# Designing a minibinder for a cation transport ATPase

The target is a cation transport ATPase from Halobacteroides halobius, possibly just one domain of it.

Target sequence: MINSCLGGVKLETANFKVKGITSPQAKSSIESALNKLEGVSQAKFNLKQERQGQVNVKFDKQKTKLKDLKTEVRATGYEVS

Starting design, an 80-residue minibinder: SLSAEEQYAILARRVAIILKQVEGKSLKELEKLKKQWEVIKPEQEKLIPKFGKEEAEKAKKENKDTEEYFDSLIEIRKNQ

Modelled complex:
Amino acid sequence: MINSCLGGVKLETANFKVKGITSPQAKSSIESALNKLEGVSQAKFNLKQERQGQVNVKFDKQKTKLKDLKTEVRATGYEVS
Amino acid sequence: SLSAEEQYAILARRVAIILKQVEGKSLKELEKLKKQWEVIKPEQEKLIPKFGKEEAEKAKKENKDTEEYFDSLIEIRKNQ
Repeated sequence: MINSCLGGVKLETANFKVKGITSPQAKSSIESALNKLEGVSQAKFNLKQERQGQVNVKFDKQKTKLKDLKTEVRATGYEVS
Repeated sequence: SLSAEEQYAILARRVAIILKQVEGKSLKELEKLKKQWEVIKPEQEKLIPKFGKEEAEKAKKENKDTEEYFDSLIEIRKNQ
């Protein structure tokens, strides 16, 4: 328990489903859009079913929130639950 | 006569038609669609050296994205 990292960077992981995947460009588009956000250290997309995939993001919760990650993916043109 | 870019665009339209057919397909059907794309891919690749640098990089990325997409769909069907 290192709460003594007061003001230090804490990376958190978010995992969420993305739908509406209908083209080969989805992976690159989603990953690029998320990696541009401040506080995101890693973003990966993997297709899991026809038209659906999963995003895994490592991020600094002090700079970016899960809501912002999902909003960015929606802005790229995909459905996020 | 058609420019290299125009010839590439005609081939890209054929690729788009193939890609629209992937929904709901079995493993065997997806493999057949990928083979149809693989007939077109080398003809597109012959044209790429005739492009400017920016256009060539864009075309290579499109081919890479397409191959990864087919491979992902096929892998998904293999695990079902």

The site spans two stretches of the target. In one, loop residues Thr22, Ser23 and Pro24 lead into helical Gln25, Lys27 and Ser28. In the other, strand residues Leu47, Lys48 and Gln49 lead into a loop carrying Glu50 and Arg51.

All structures and binding outcomes here are computed, not measured. Each design is made from the running best, initially the starting design, and compared with it. Mutations are always in the binder.

## 1. E23D and Y69A

Q: The binder's loop residue Glu23 pairs with target Arg51 but rests against the like-charged Glu50. Tyr69, in binder helix 3, packs on target Ser23 and Pro24. What is your call on E23D with Y69A: keep, cut or indifferent?

A: Indifferent; predicted binding is about flat, so the running best stays. Asp23 retains both charge interactions and meets target Thr22, while Ala69 touches Pro24 and Lys27. The pose shifts: binder Gly24 and Asp65 lose their hydrogen bonds, but binder Leu19, Val22 and Lys61 gain contacts with target Gln25, Pro24 and Glu31, respectively. Gains may offset losses.

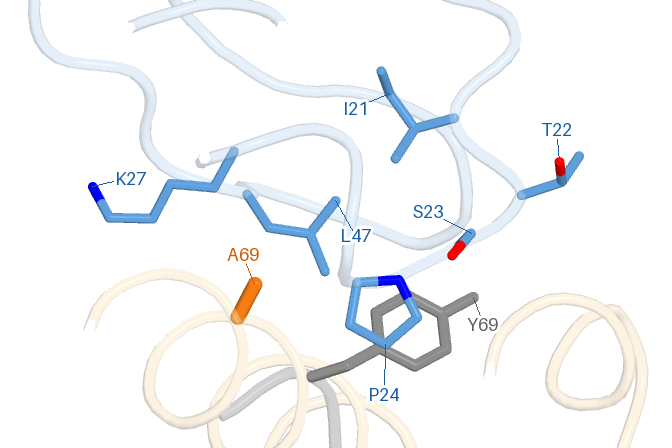
Y69A near target Ser23, Pro24 and Lys27, with the old side chain gray, the new one orange and target residues blue. Throughout, dashed lines are the polar contacts of just the one model drawn; the text goes by what most predictions agree on, which may be fewer bonds.

## 2. I76L

Q: Binder Ile76, in helix 3, lies against target Leu47, Lys48 and Gln49. Is predicted binding lost with I76L?

A: No, it is roughly preserved, and the running best stands. Leucine covers the same residues, suggesting that this strand accepts either hydrophobic shape.

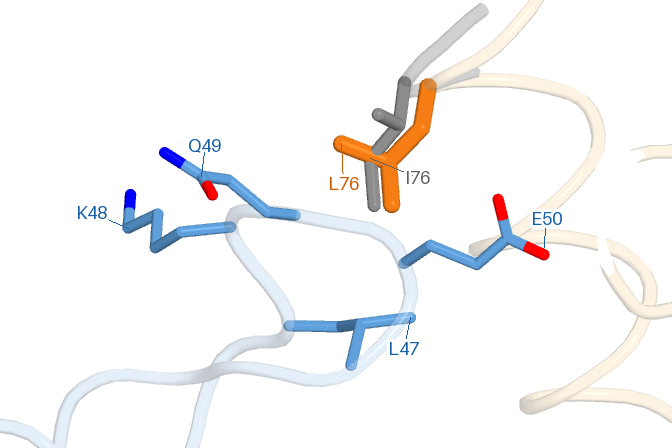
I76L beside target Leu47, Lys48 and Gln49.

## 3. D65Q and I76D

Q: Binder Asp65, in helix 3, touches target Pro24 and hydrogen-bonds to Ser28, while Ile76 covers the strand. Would dropping D65Q with I76D mean missing a better binder?

A: No, drop it; predicted binding falls sharply, and no reliable pose emerges. Glutamine may be too long for the hydrogen bond, and aspartate puts charge against greasy Leu47. Either could be responsible.

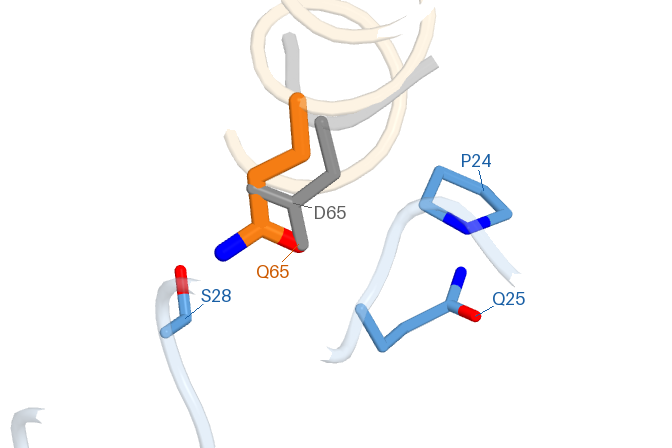
D65Q laid onto the earlier design's pose, near target Pro24, Gln25 and Ser28.

## 4. R77D

Q: Binder Arg77, in helix 3, forms a salt bridge with target Glu50. Is the binder improved by R77D?

A: It appears not; predicted binding is far worse, and the binder cannot be placed with confidence. Reversing the charge probably turns attraction to Glu50 into repulsion.

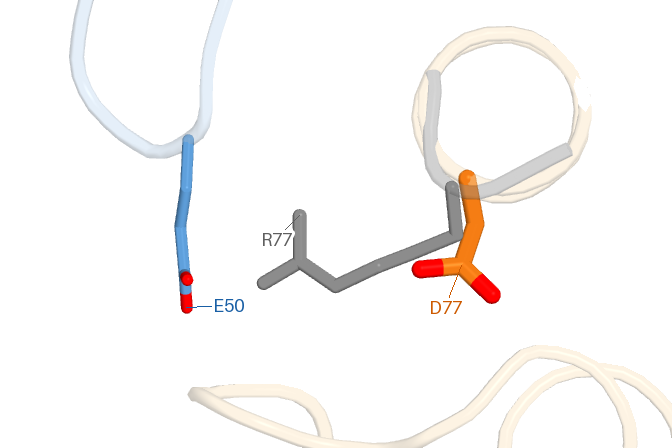
R77D with target Glu50.

## 5. L73K

Q: Binder Leu73, in helix 3, packs against target Leu47. Might the L73K variant be expected to bind more poorly?

A: Yes, much poorer binding is expected, with no dependable pose. Lysine likely spoils a hydrophobic contact by bringing in a charge that is costly to bury.

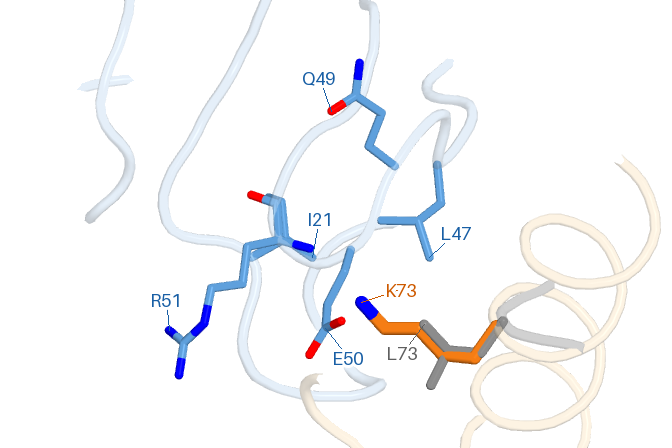
L73K laid onto the earlier design's pose, near target Leu47, Gln49 and Glu50.

## 6. K61L

Q: Binder Lys61, in helix 3, only grazes target Ser28. Keep, cut or indifferent on K61L?

A: Keep; predicted binding improves, and this becomes the running best. Leu61 settles against Ser28. The gain could come from that contact or simply from removing the lysine.

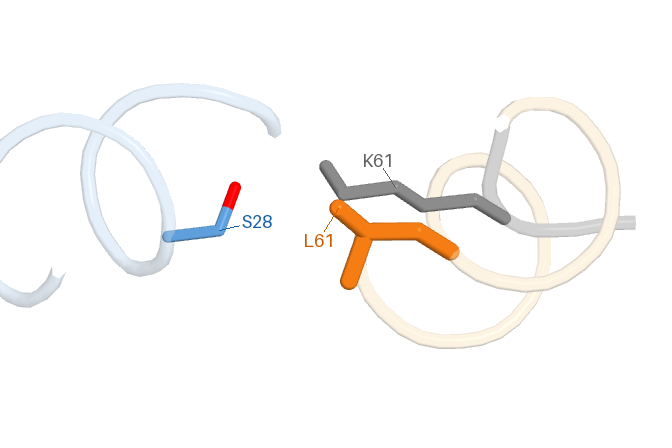
K61L beside target Ser28.

## 7. L19I, L61I and L73I

Q: Binder Leu19, in helix 1, rests on target Pro24, Leu61 on Ser28 and Leu73 on Leu47. Is predicted binding lost with L19I, L61I and L73I together?

A: Yes, it declines, so none is kept. Ile19 still meets Pro24, Ile61 hardly reaches Ser28, and Ile73 trades Leu47 for Glu50. Isoleucine branches closer to the backbone and may fit less well, though no single mutation can be blamed.

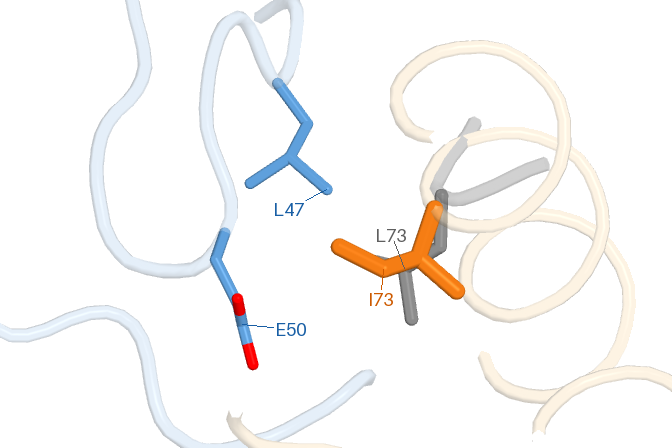
L73I near target Leu47 and Glu50.

## 8. L61D

Q: Binder Leu61 sits against target Ser28. Would dropping L61D mean missing a better binder?

A: No, it is predicted to bind about the same, and Leu61 stays. Asp61 makes no lasting target contact, so packing on Ser28 seems dispensable. The earlier gain may owe more to losing lysine.

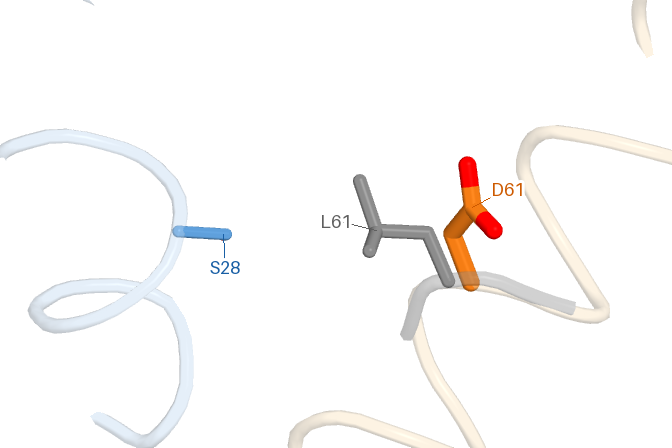
L61D near target Ser28.

## 9. L73V

Q: Binder Leu73 leans on target Leu47. Is the binder improved by L73V?

A: It appears not; predicted binding worsens greatly. Val73 only brushes Leu47 and Glu50. Hydrophobicity alone seems insufficient here: the side chain probably needs leucine's reach and shape too.

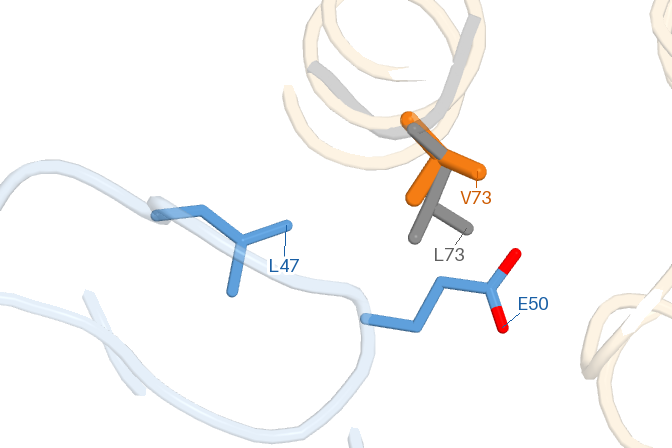
L73V near target Leu47 and Glu50.

## 10. E23L and N63T

Q: Binder Glu23 lies against target Glu50 and pairs with Arg51, while Asn63, in helix 3, has no regular target contact. Might E23L with N63T be expected to bind more poorly?

A: No; it should bind better, and it becomes the running best. Leu23 packs on Thr22 and Glu50, while Thr63 stays off the interface. Relieving repulsion and adding packing plausibly outweigh the lost salt bridge, although neither mutation is tested alone.

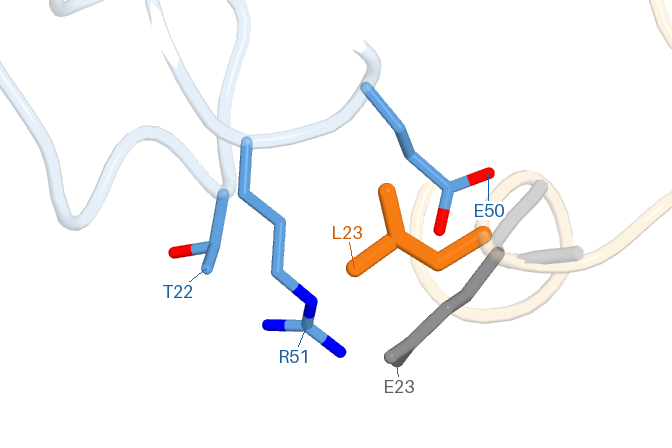
E23L among target Thr22, Glu50 and Arg51.

## 11. D65Y, T66V and Y69M

Q: In binder helix 3, Asp65 hydrogen-bonds to target Ser28 and Thr66 skims Pro24. Tyr69 now hydrogen-bonds to the Thr22 backbone and packs on Ser23, Pro24 and Leu47. What is your call on D65Y, T66V and Y69M?

A: Cut; predicted binding is far worse, without a trustworthy pose. A bulky ring at 65 may crowd the target helix, and methionine lacks tyrosine's ring and hydroxyl. The effects cannot be separated.

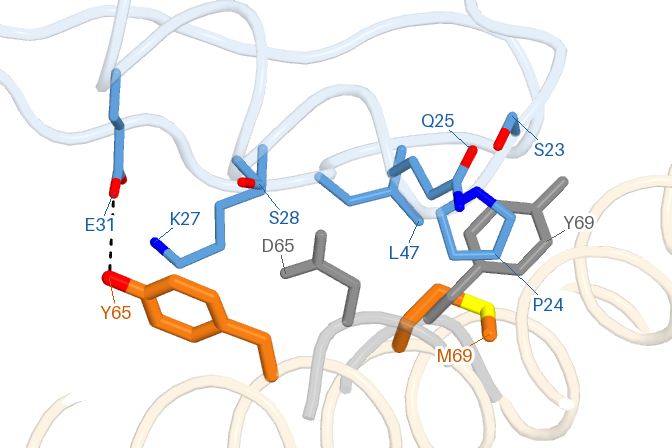
Y69M and D65Y near target Ser23, Pro24, Ser28 and Leu47.

## 12. L19I and K25Y

Q: Binder Leu19 contacts target Pro24, and the binder's loop residue Lys25 just reaches Glu50. Is predicted binding lost with L19I and K25Y?

A: Yes, it declines steeply, and both are discarded. Ile19 still contacts Pro24 and Tyr25 still grazes Glu50, so the contacts do not explain the drop. Both designs containing L19I fare worse, but it never appears alone.

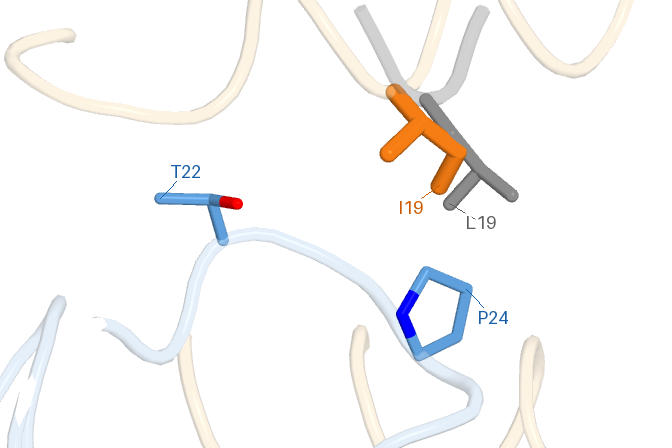
L19I beside target Thr22 and Pro24.

## 13. G24K

Q: The binder's loop residue Gly24 makes a backbone hydrogen bond to target Glu50. Would dropping G24K mean missing a better binder?

A: No, drop it; predicted binding declines. Lys24 retains the hydrogen bond, so the cause may lie in the loop, where glycine allows backbone angles that strain other residues.

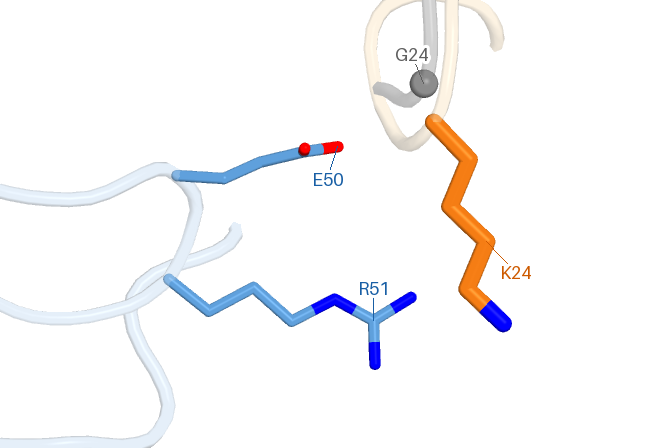
G24K near target Glu50 and Arg51.

## 14. K25V

Q: Binder Lys25 has only slight contact with target Glu50. Is the binder improved by K25V?

A: It appears not; predicted binding hardly changes, and the running best stands. Val25 has no persistent target contact, suggesting that the lysine contributes little.

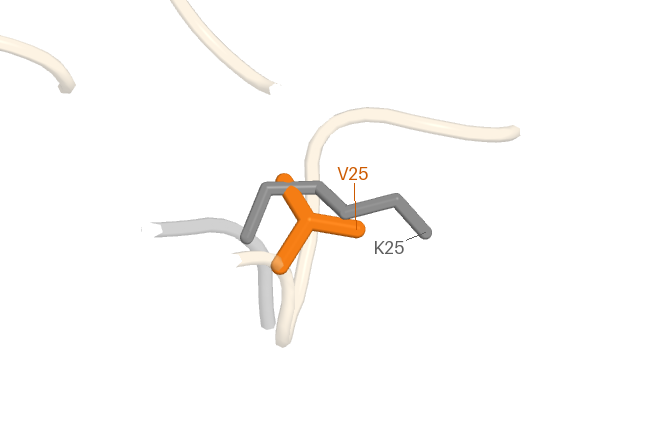
K25V, with no target residue close enough to be drawn.

## 15. K25R, L61Q and R77K

Q: Binder Lys25 grazes target Glu50, Leu61 rests on Ser28, and Arg77 pairs with Glu50. Might K25R, L61Q and R77K together be expected to bind more poorly?

A: No; this design should bind better, and it becomes the running best. Lys77 preserves the salt bridge, while Arg25 and Gln61 only brush Glu50 and Ser28, respectively. The contacts reveal no clear source for the gain, so credit belongs to the set.

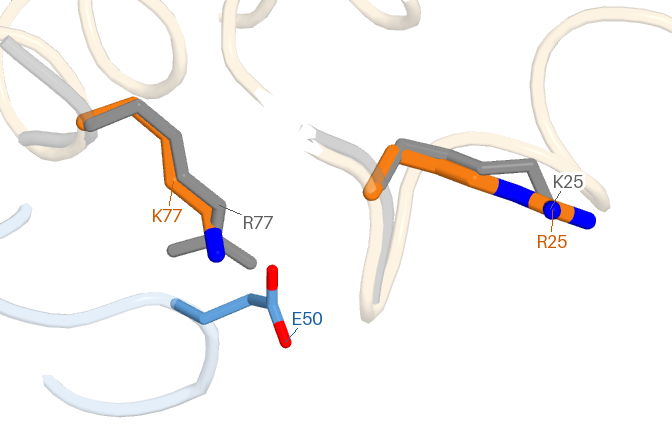
R77K and K25R near target Glu50.

## 16. L23M, D65S and E68A

Q: Binder Leu23 now packs on target Thr22, Glu50 and Arg51. In helix 3, Asp65 touches Pro24 and bonds to Ser28, while Glu68 skims Lys27. Keep, cut or indifferent on L23M, D65S and E68A?

A: Cut; predicted binding worsens. Met23 has the same partners as leucine, but Ser65 retains only Pro24, and Ala68 loses touch with the target. The missing Ser28 hydrogen bond is a plausible cause, though not an isolated one.

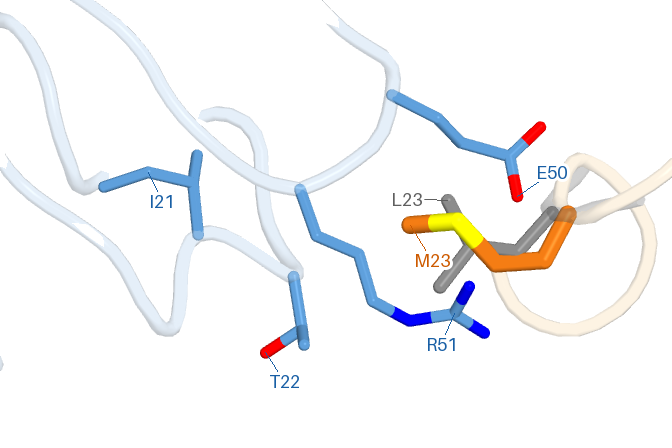
L23M among target Thr22, Glu50 and Arg51.

## 17. L19R, V22A and D65N

Q: Binder Leu19 and Asp65 both meet target Pro24, Asp65 also bonds to Ser28, and Val22, in binder helix 1, grazes Glu50. Is predicted binding lost with L19R, V22A and D65N?

A: Yes, it falls sharply, leaving no convincing pose. Arginine brings charge to a nonpolar contact, alanine removes bulk, and asparagine may accept the hydrogen bond more weakly. Any of these could contribute.

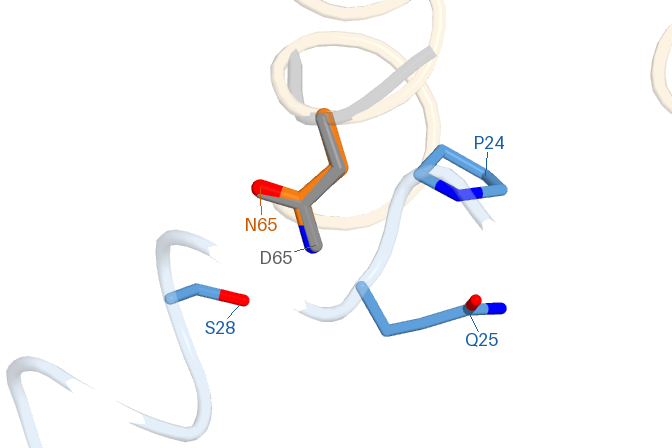
D65N laid onto the earlier design's pose, near target Pro24, Gln25 and Ser28.

## 18. T66F, Y69L and I76Q

Q: Binder Thr66 skims target Pro24, Tyr69 spans Ser23, Pro24 and Leu47, and Ile76 covers Leu47, Lys48 and Gln49. Would dropping T66F, Y69L and I76Q mean missing a better binder?

A: No, drop them; predicted binding is far worse, and the pose is uncertain. Phenylalanine may crowd Pro24, while losing the tyrosine ring and making position 76 polar may weaken packing on both stretches.

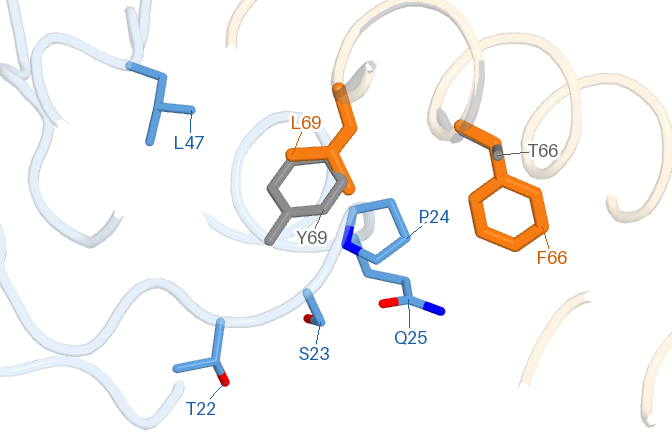
Y69L and T66F laid onto the earlier design's pose, near target Ser23, Pro24 and Leu47.

## What this target wants

The overall best is design 15, which differs from the start by E23L, K25R, K61Q, N63T and R77K. Its interface is modelled with confidence, and it is predicted to bind far better than the starting design.

Final sequence: SLSAEEQYAILARRVAIILKQVLGRSLKELEKLKKQWEVIKPEQEKLIPKFGKEEAEKAKQETKDTEEYFDSLIEIKKNQ

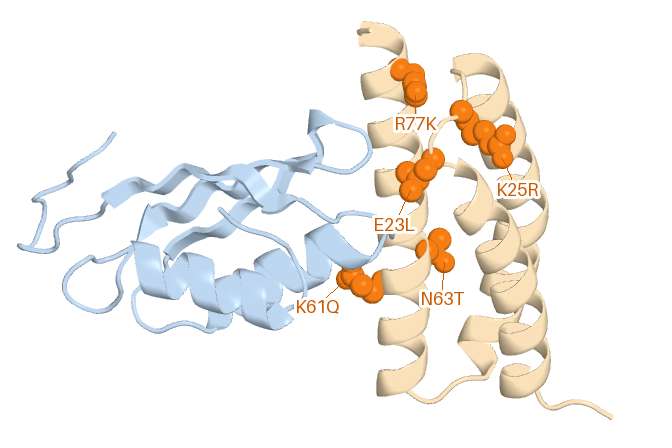
The final complex, with the target pale blue, the binder pale orange and side chains that differ from the start as orange spheres.

The predictions favor hydrophobic cover for the target's Leu47 strand: leucine at binder position 73 and isoleucine or leucine at 76, with Ser72 alongside. Around target Glu50, they favor lysine or arginine at binder position 77, glycine at 24 and, on the evidence of a paired mutation, leucine over an acid at 23.

Around target Pro24, the favored binder residues are Leu19, Tyr69 and Asp65, the last also hydrogen-bonding to Ser28. These are less certain, since each is only changed alongside other mutations, and one design with Ala69 holds level in a shifted pose. Binder positions 25 and 61 are peripheral and more permissive.

The predictions argue most clearly against an acid at binder position 77 and lysine or valine at 73. They also disfavor lysine at 24 and 61 and, more tentatively, polar residues at 76.